User: The target is bacterial translation initiation factor IF-1: MEKLTYYQEITFNGKKQKRKKEEVIKMTGKVTKMHSTKNYDVLLENDQEIKAYISGKMSLHNIKLIPGDMVDVEISPFNLTLGRIVFRHK

The starting minibinder is: SHLHRRLIAQMVKQNPDAHKAFMEFLREYARRKGLPLGSEEEEFEGMEALMDDPEAVRGLIRRLIPLAQSEEERRELEEALNQ

Predicted complex (target, then binder):
């Protein structure tokens, strides 16, 4: 499980404040089932199987996934069973 | 903000009533904004849109405060409203 969480110190109205950067949960997983060219089941490295859709960027490049492909998935912190596939490993 | 996202995510994970309230709020939000919610992509993107909308997040937090399971959790949610 990989998180990107940090704060920036900024000055606003003459006062120092911390501004949150967006936190992203990323995990590696293996595609286990193809439901369509956009929607897949992925078995994550923590042995959890989730539903994931292919990112718009990957879809624009006509990337198709098959069972067995290794992928990176951005997981919703509000629904840990739902993800967005953002990268296909060689 | 980061604090809002972390508090809400933790609460939704640990509290079924909070999870239900979150999903009901998301459906209401999507209806108001004309956002579809019929697919995995639409649900994922809808949650992101909600959490990037400060007015919506404040409304969500107000909905979650009565569901807090400790006085400390309630105070954290109330402090998040005052940011």
């Amino acid at each position: 499980m990989e998180k990107l969480t940090y704060y920036q110190e900024i000055t606003f109205n003459g006062k120092k404040q911390k501004r949150k950067k967006e936190e992203v949960i990323k995990m590696t997983g293996k595609v286990t089932k193809m439901h369509s060219t956009k929607n897949y089941d992925v078995l994550l490295e923590n042995d959890q199987e989730i539903k994931a859709y292919i990112s718009g960027k990957m879809s624009l490049h006509n990337i198709k996934l098959i069972p067995g492909d290794m992928v990176d998935v951005e997981i919703s912190p509000f629904n840990l069973t739902l993800g967005r596939i953002v990268f296909r490993h060689k | 903000s980061h604090l809002h996202r972390r508090l809400i995510a933790q609460m939704v994970k640990q509290n079924p009533d909070a999870h239900k309230a979150f999903m009901e709020f998301l459906r209401e939000y999507a209806r108001r904004k004309g956002l579809p919610l019929g697919s995995e992509e639409e649900e994922f993107e809808g949650m992101e849109a909600l959490m990037d909308d400060p007015e919506a997040v404040r409304g969500l937090i107000r909905r979650l405060i009565p569901l807090a399971q400790s006085e400390e959790e309630r105070r954290e949610l109330e402090e998040a409203l005052n940011q």

Advisor: Every structure and binding outcome discussed here is a computed prediction, not a measurement.

User: Would E43I with F44M in the binder be a gain or a loss for binding?

Advisor: A large predicted loss against the starting design, which remains the parent, meaning the best design so far. Both positions lie in binder helix 3. E43 hydrogen-bonds to target N79 and touches L82, while F44 rests against target Y53, E74, S76, L82, G83 and R84. The mutant has no reliable bound arrangement. Losing either the hydrogen bond or the broad aromatic surface could be responsible.

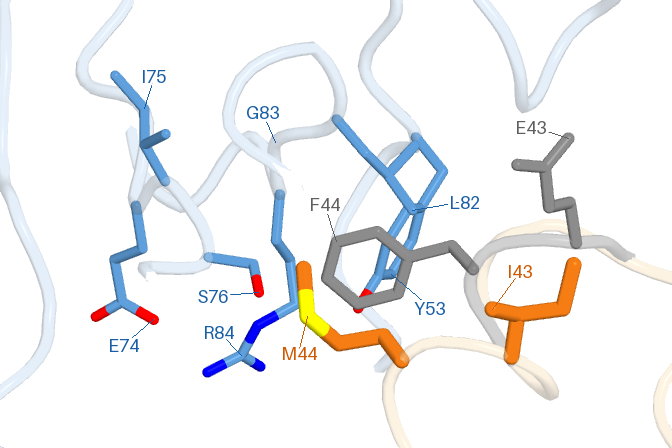
Binder replacements E43I and F44M, with old side chains in gray, new ones in orange, and target residues including Y53, L82 and R84 in blue. Here and below, any dashes link polar atoms that lie close in one sampled model; the description keeps to bonds found in a majority of the models.

User: A9K: keep or toss, binding-wise?

Advisor: Toss; predicted binding worsens sharply. A9, in binder helix 1, sets its methyl group against target P77 and F78. With lysine there, the binder cannot be placed with confidence. A long, charged side chain probably fits poorly in such a close, nonpolar contact.

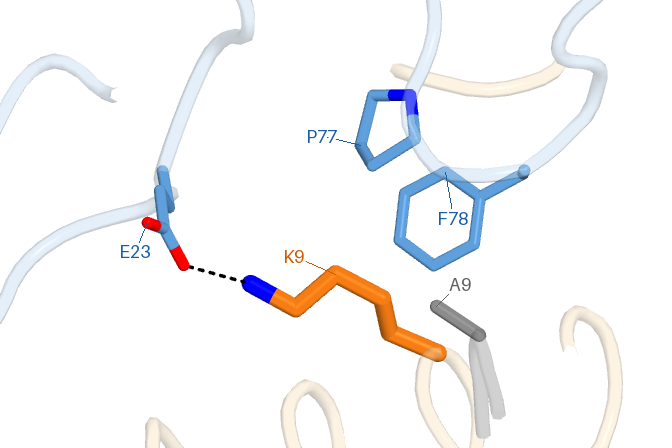
Binder replacement A9K beside target E23, P77 and F78.

User: Is the F22G mutant an upgrade or a downgrade?

Advisor: A predicted downgrade. F22 reaches from binder helix 2 to target F78, and the mutant's placement is uncertain. Glycine removes the ring and tends to destabilize helices, so the cost may involve both the contact and the binder's fold.

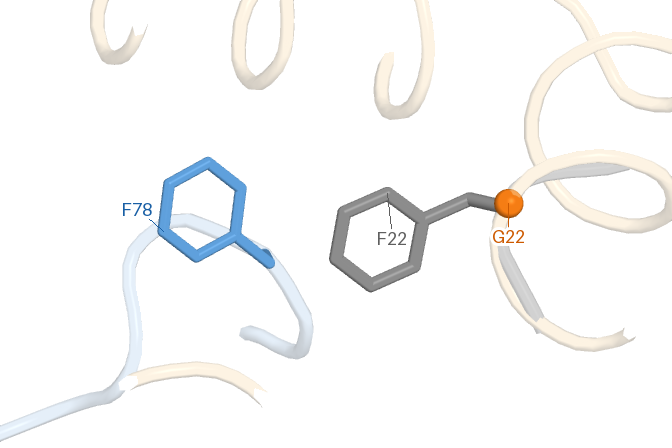
Binder replacement F22G, overlaid on the parent's pose, with target F78.

User: Up, down, or flat: binding after H2R and E45A?

Advisor: Far down, in the prediction. H2, in binder helix 1, only grazes target K20 and E23, whereas E45 in helix 3 hydrogen-bonds to target Y53 and forms a salt bridge with R84. No dependable complex emerges for the mutant. Alanine cannot make those polar bonds, but its effect is not separated from that of H2R.

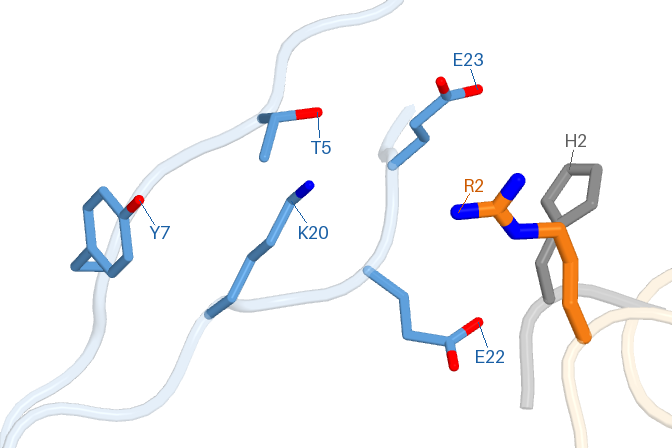
Binder replacement H2R near target K20, E22 and E23.

User: Is binding preserved in the mutant with R5V and E45W?

Advisor: No, it is predicted to be greatly reduced. R5, in binder helix 1, lightly brushes target F78 in the parent. Tryptophan at binder position 45 adds bulk and removes the charge that pairs with target R84. That may matter, but with two replacements and no trustworthy pose, the cause stays open.

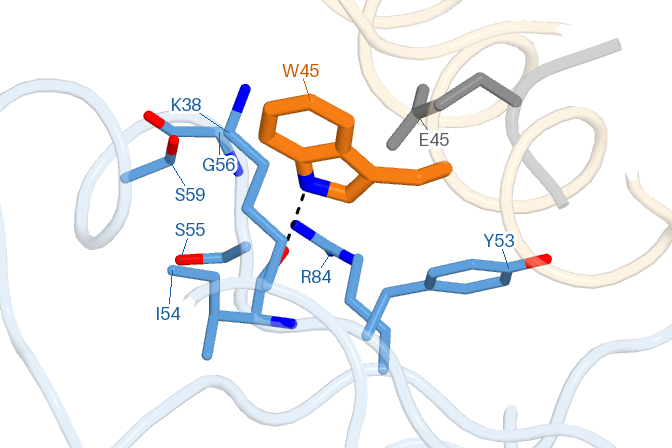
Binder replacement E45W among target residues including K38, Y53 and R84.

User: Would K13Q be a gain or a loss?

Advisor: A large predicted gain, and this mutant becomes the parent. K13, in binder helix 1, lies against target L80. Glutamine keeps that contact and adds a hydrogen bond to the backbone of target P77, while binder V12 now meets target F78. The amide seems well placed to fasten the helix to this target loop.

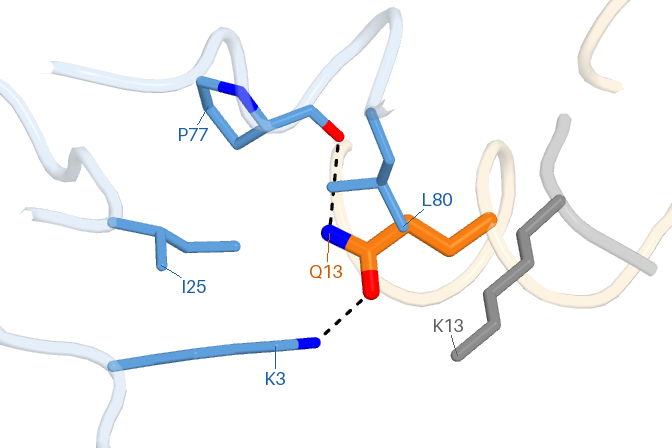
Binder replacement K13Q with target K3, I25, P77 and L80.

User: A9M on this parent: keep or toss?

Advisor: Toss; computed binding is much worse. Methionine retains alanine's contacts with target P77 and F78 and reaches E23, and binder H19 gains a hydrogen bond to the backbone of target F78. These added contacts do not explain the drop. Together with A9K, though, the result suggests that position 9 needs to stay small.

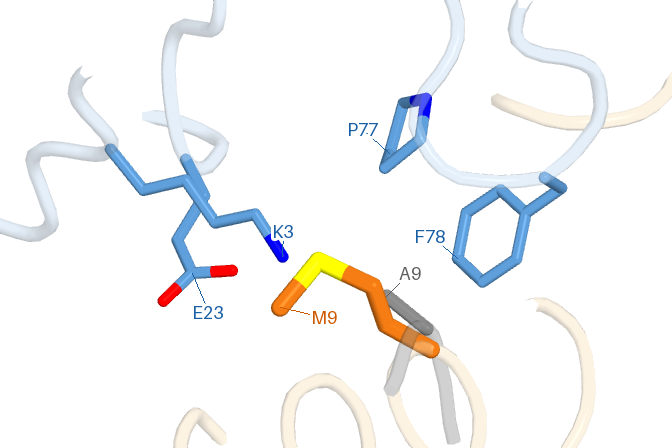
Binder replacement A9M with target K3, E23, P77 and F78.

User: For binding, is H2K an upgrade or a downgrade?

Advisor: Neither; a sideways move in the prediction, so the parent keeps H2. Histidine touches target E22 in this parent, and lysine does the same. No salt bridge appears despite the opposite charges, perhaps because the binder's tip is too mobile to hold one.

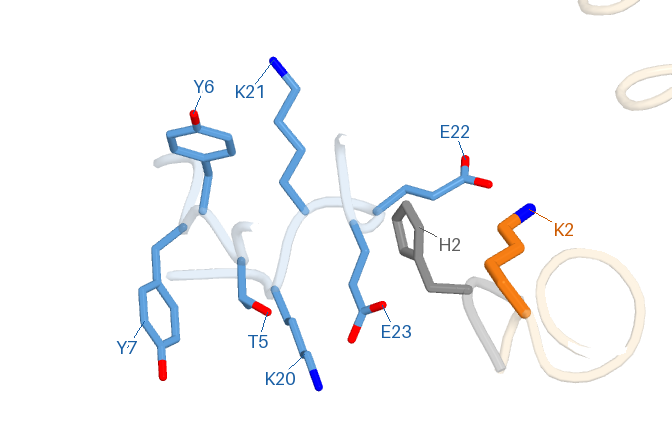
Binder replacement H2K near target Y6, K20, E22 and E23.

User: Up, down, or flat after M47E?

Advisor: Predicted binding is flat, and M47 stays. This methionine in binder helix 3 touches target F78 and N79. Glutamate still meets F78 but trades the N79 contact for a hydrogen bond to target S76. The new bond may roughly offset the cost of bringing a charge beside the ring.

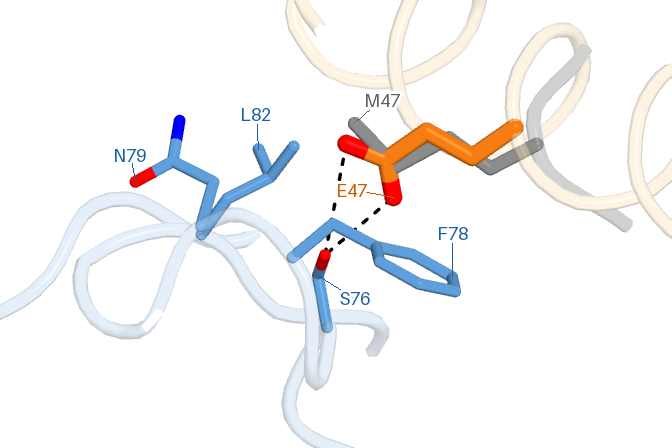
Binder replacement M47E with target S76, F78, N79 and L82.

User: Is binding preserved with F22I?

Advisor: No, modelled binding falls steeply. Isoleucine still reaches target F78, as phenylalanine does, but binder M47 loses touch with target N79. That small change hardly accounts for so large a drop. A branched side chain may be a poor substitute for a flat ring, both against F78 and within the binder.

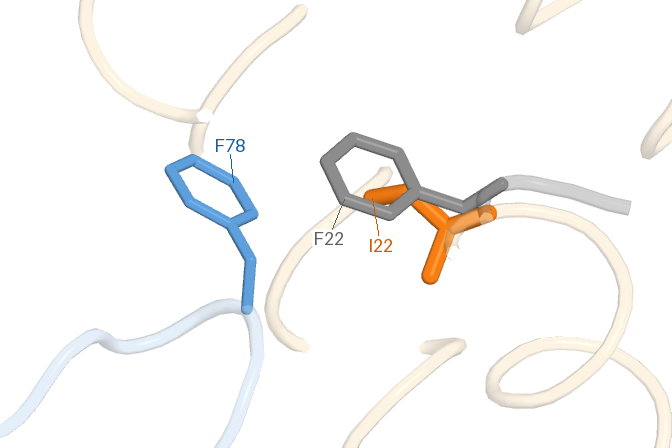
Binder replacement F22I beside target F78.

User: Would E41Y be a gain or a loss?

Advisor: A large predicted loss. In the parent, E41 of binder helix 3 leans on target Y53. Tyrosine might seem a natural partner for that ring, yet the mutant has no convincing docked position, so its contacts offer no explanation. The rigid, bulky side chain may be hard to accommodate.

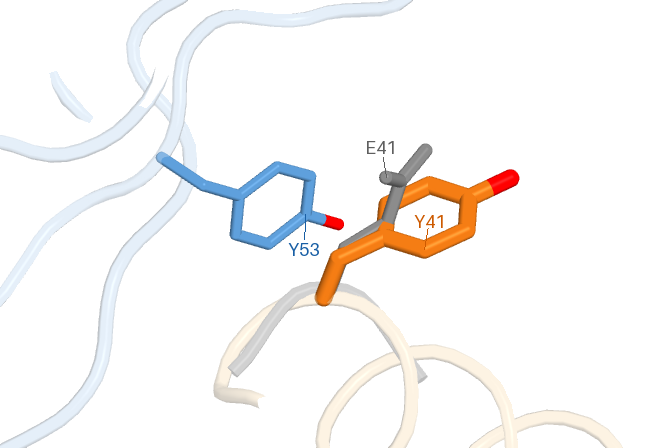
Binder replacement E41Y beside target Y53.

User: F22L with E41P: keep or toss?

Advisor: Toss; binding is expected to be far worse. Binder F22 and E41 contact target F78 and Y53 respectively, and where the mutant sits is unclear. Leucine removes an aromatic ring, while proline restricts the backbone and could disturb helix 3. Neither can be blamed alone.

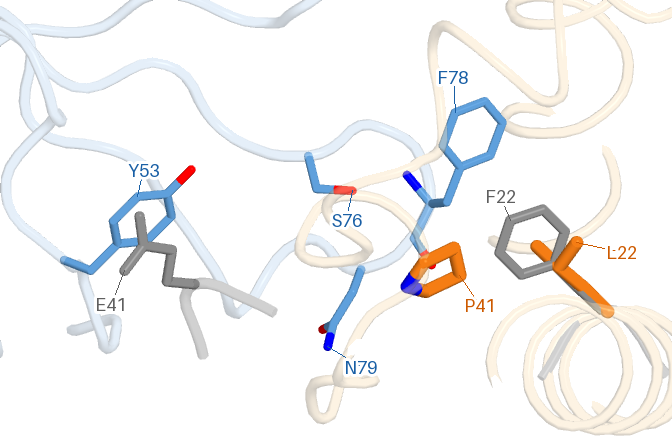
Binder replacements F22L and E41P, overlaid on the parent's pose, with target Y53, S76, F78 and N79.

User: Is F44M with Q69K an upgrade or a downgrade?

Advisor: A predicted downgrade. Methionine keeps phenylalanine's contacts with target Y53, S76, L82 and G83 but loses R84. Binder E45 also loses its hydrogen bond to Y53 and salt bridge with R84. Position 69, in a binder loop, has no lasting target contact with either side chain, so F44M is the likelier cause, though it is not isolated.

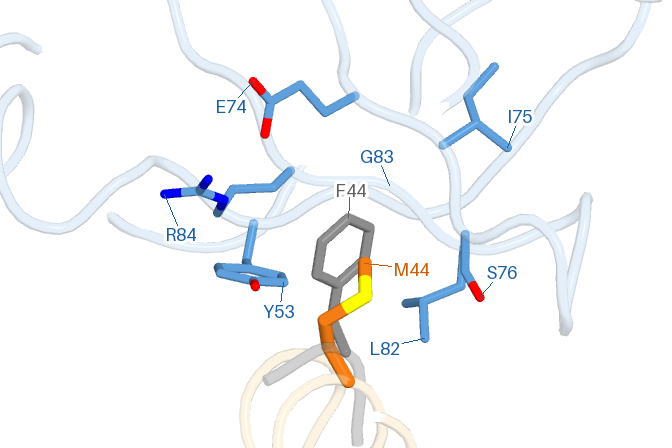
Binder replacement F44M with target residues including Y53, S76, L82 and R84.

User: Up, down, or flat: binding after Q13M?

Advisor: Sharply down, as modelled. Methionine stays against target L80 but cannot make glutamine's hydrogen bond to the backbone of target P77. Lysine also touches L80 without that bond and also fares far worse, which points to the amide as the useful feature.

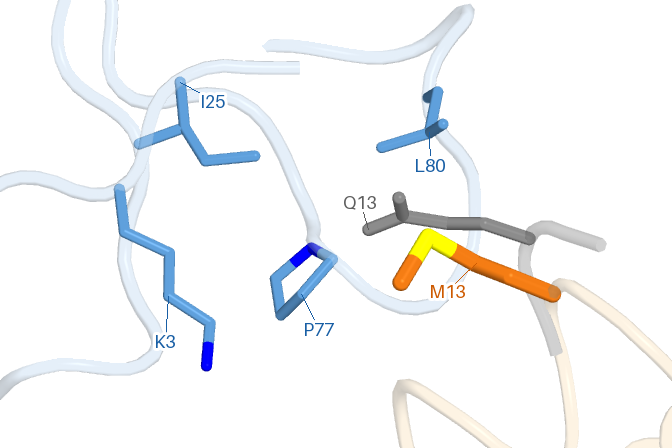
Binder replacement Q13M with target K3, I25, P77 and L80.

User: Is binding preserved in the F44W mutant?

Advisor: Preserved and improved, by prediction, making this the new parent. Tryptophan keeps the contacts with target Y53, S76, L82, G83 and R84 and adds E74 and I75. Binder E40 also gains contact with Y53. Meanwhile, binder E45 loses its hydrogen bond to Y53, and both E45 and E48 lose salt bridges with target R84. Wider coverage of the target's strands by the larger ring appears to outweigh those losses.

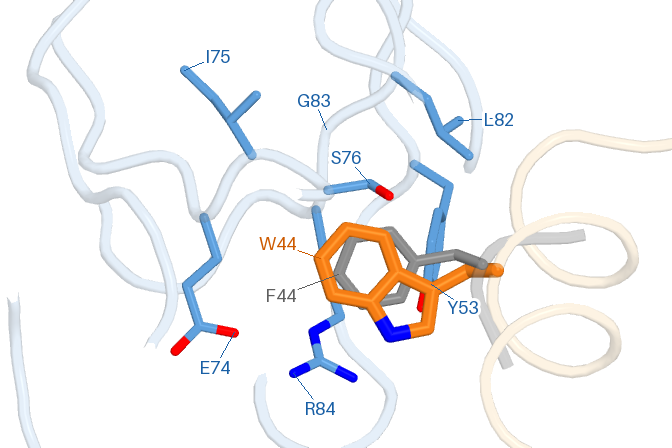
Binder replacement F44W with target residues including Y53, E74, I75 and R84.

User: Would E40P with M47I be a gain or a loss?

Advisor: A predicted gain, and both replacements pass into the parent. E40, in binder helix 3, touches target K51, Y53 and L82, whereas proline meets N39 and Y53. Binder M47 by now only skims target S76, F78, N79 and L82, whereas isoleucine settles against F78. Proline may steady the early part of the helix and isoleucine may firm up the nonpolar contact, but their contributions cannot be separated.

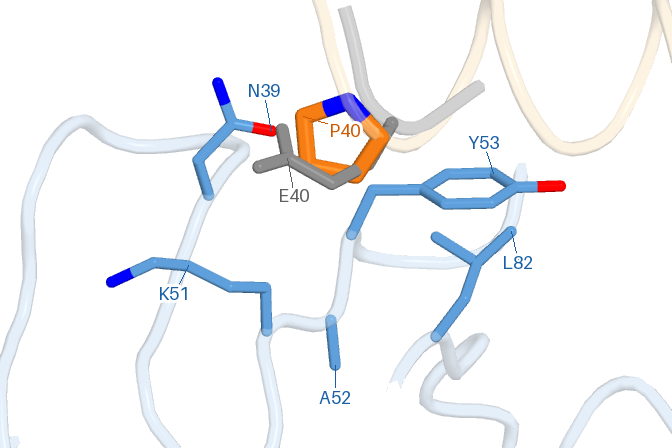
Binder replacement E40P with target N39, K51, A52, Y53 and L82.

User: E41L: keep or toss, binding-wise?

Advisor: Either. Predicted binding is about the same, and the parent keeps E41. Leucine rests on target Y53 just as glutamate does. Binder P40 gains a contact with target A52, while binder R5 comes near the similarly charged target K20, and these effects may cancel. The negative charge at position 41 seems dispensable in this parent.

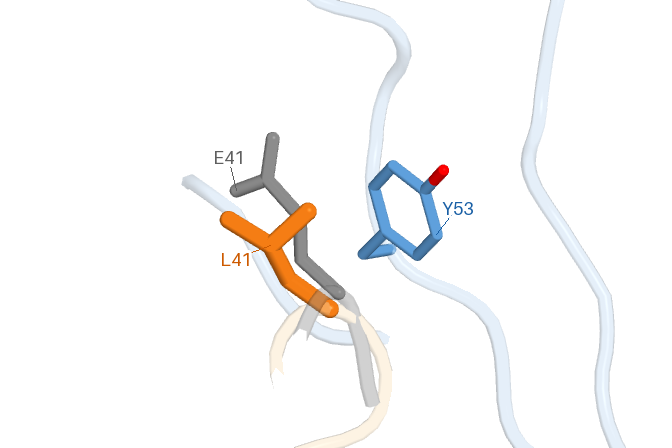
Binder replacement E41L beside target Y53.

User: Which design comes out best overall?

Advisor: The one carrying K13Q, E40P, F44W and M47I, which is predicted to bind far better than the start and has a confidently modelled interface.

Its sequence is: SHLHRRLIAQMVQQNPDAHKAFMEFLREYARRKGLPLGSPEEEWEGIEALMDDPEAVRGLIRRLIPLAQSEEERRELEEALNQ

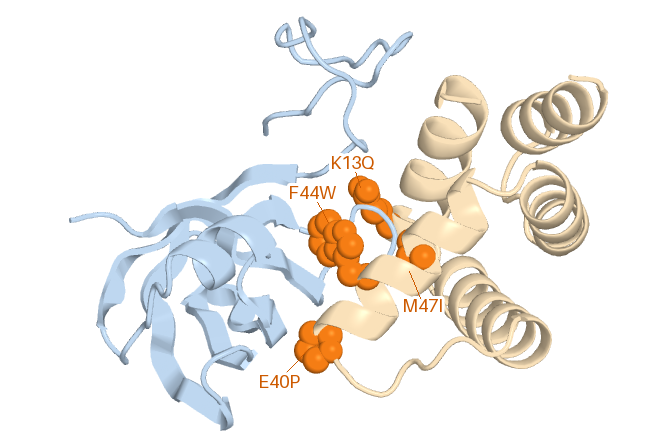
The whole final complex, with the target in pale blue, the binder in pale orange, and side chains that differ from the start as orange spheres.

User: What does this target want from a binder?

Advisor: The predictions favor a hold on two neighboring surfaces. One is the target loop from P77 to L80, where F78 is surrounded by binder R5, I8, A9, V12, F22, I47 and M51. This mostly nonpolar cradle does best with a small alanine at 9 and an aromatic phenylalanine at 22, while 47 is more tolerant. Hydrogen bonds flank it, from binder Q13 to the target P77 backbone and from binder E43 to target N79, though only Q13 is tested alone.

The other is the target's strand surface around Y53, E74, I75 and L82 to R84. Here the predictions favor a large aromatic at binder position 44, with tryptophan ahead of phenylalanine. They also favor proline at 40 when paired with isoleucine at 47.

They disfavor long side chains at binder position 9, lysine or methionine at 13, loss of the ring at 22, tyrosine at 41 and probably methionine at 44. Extra contacts alone do not ensure better predicted binding; each side chain's shape and bonding groups need to suit its site.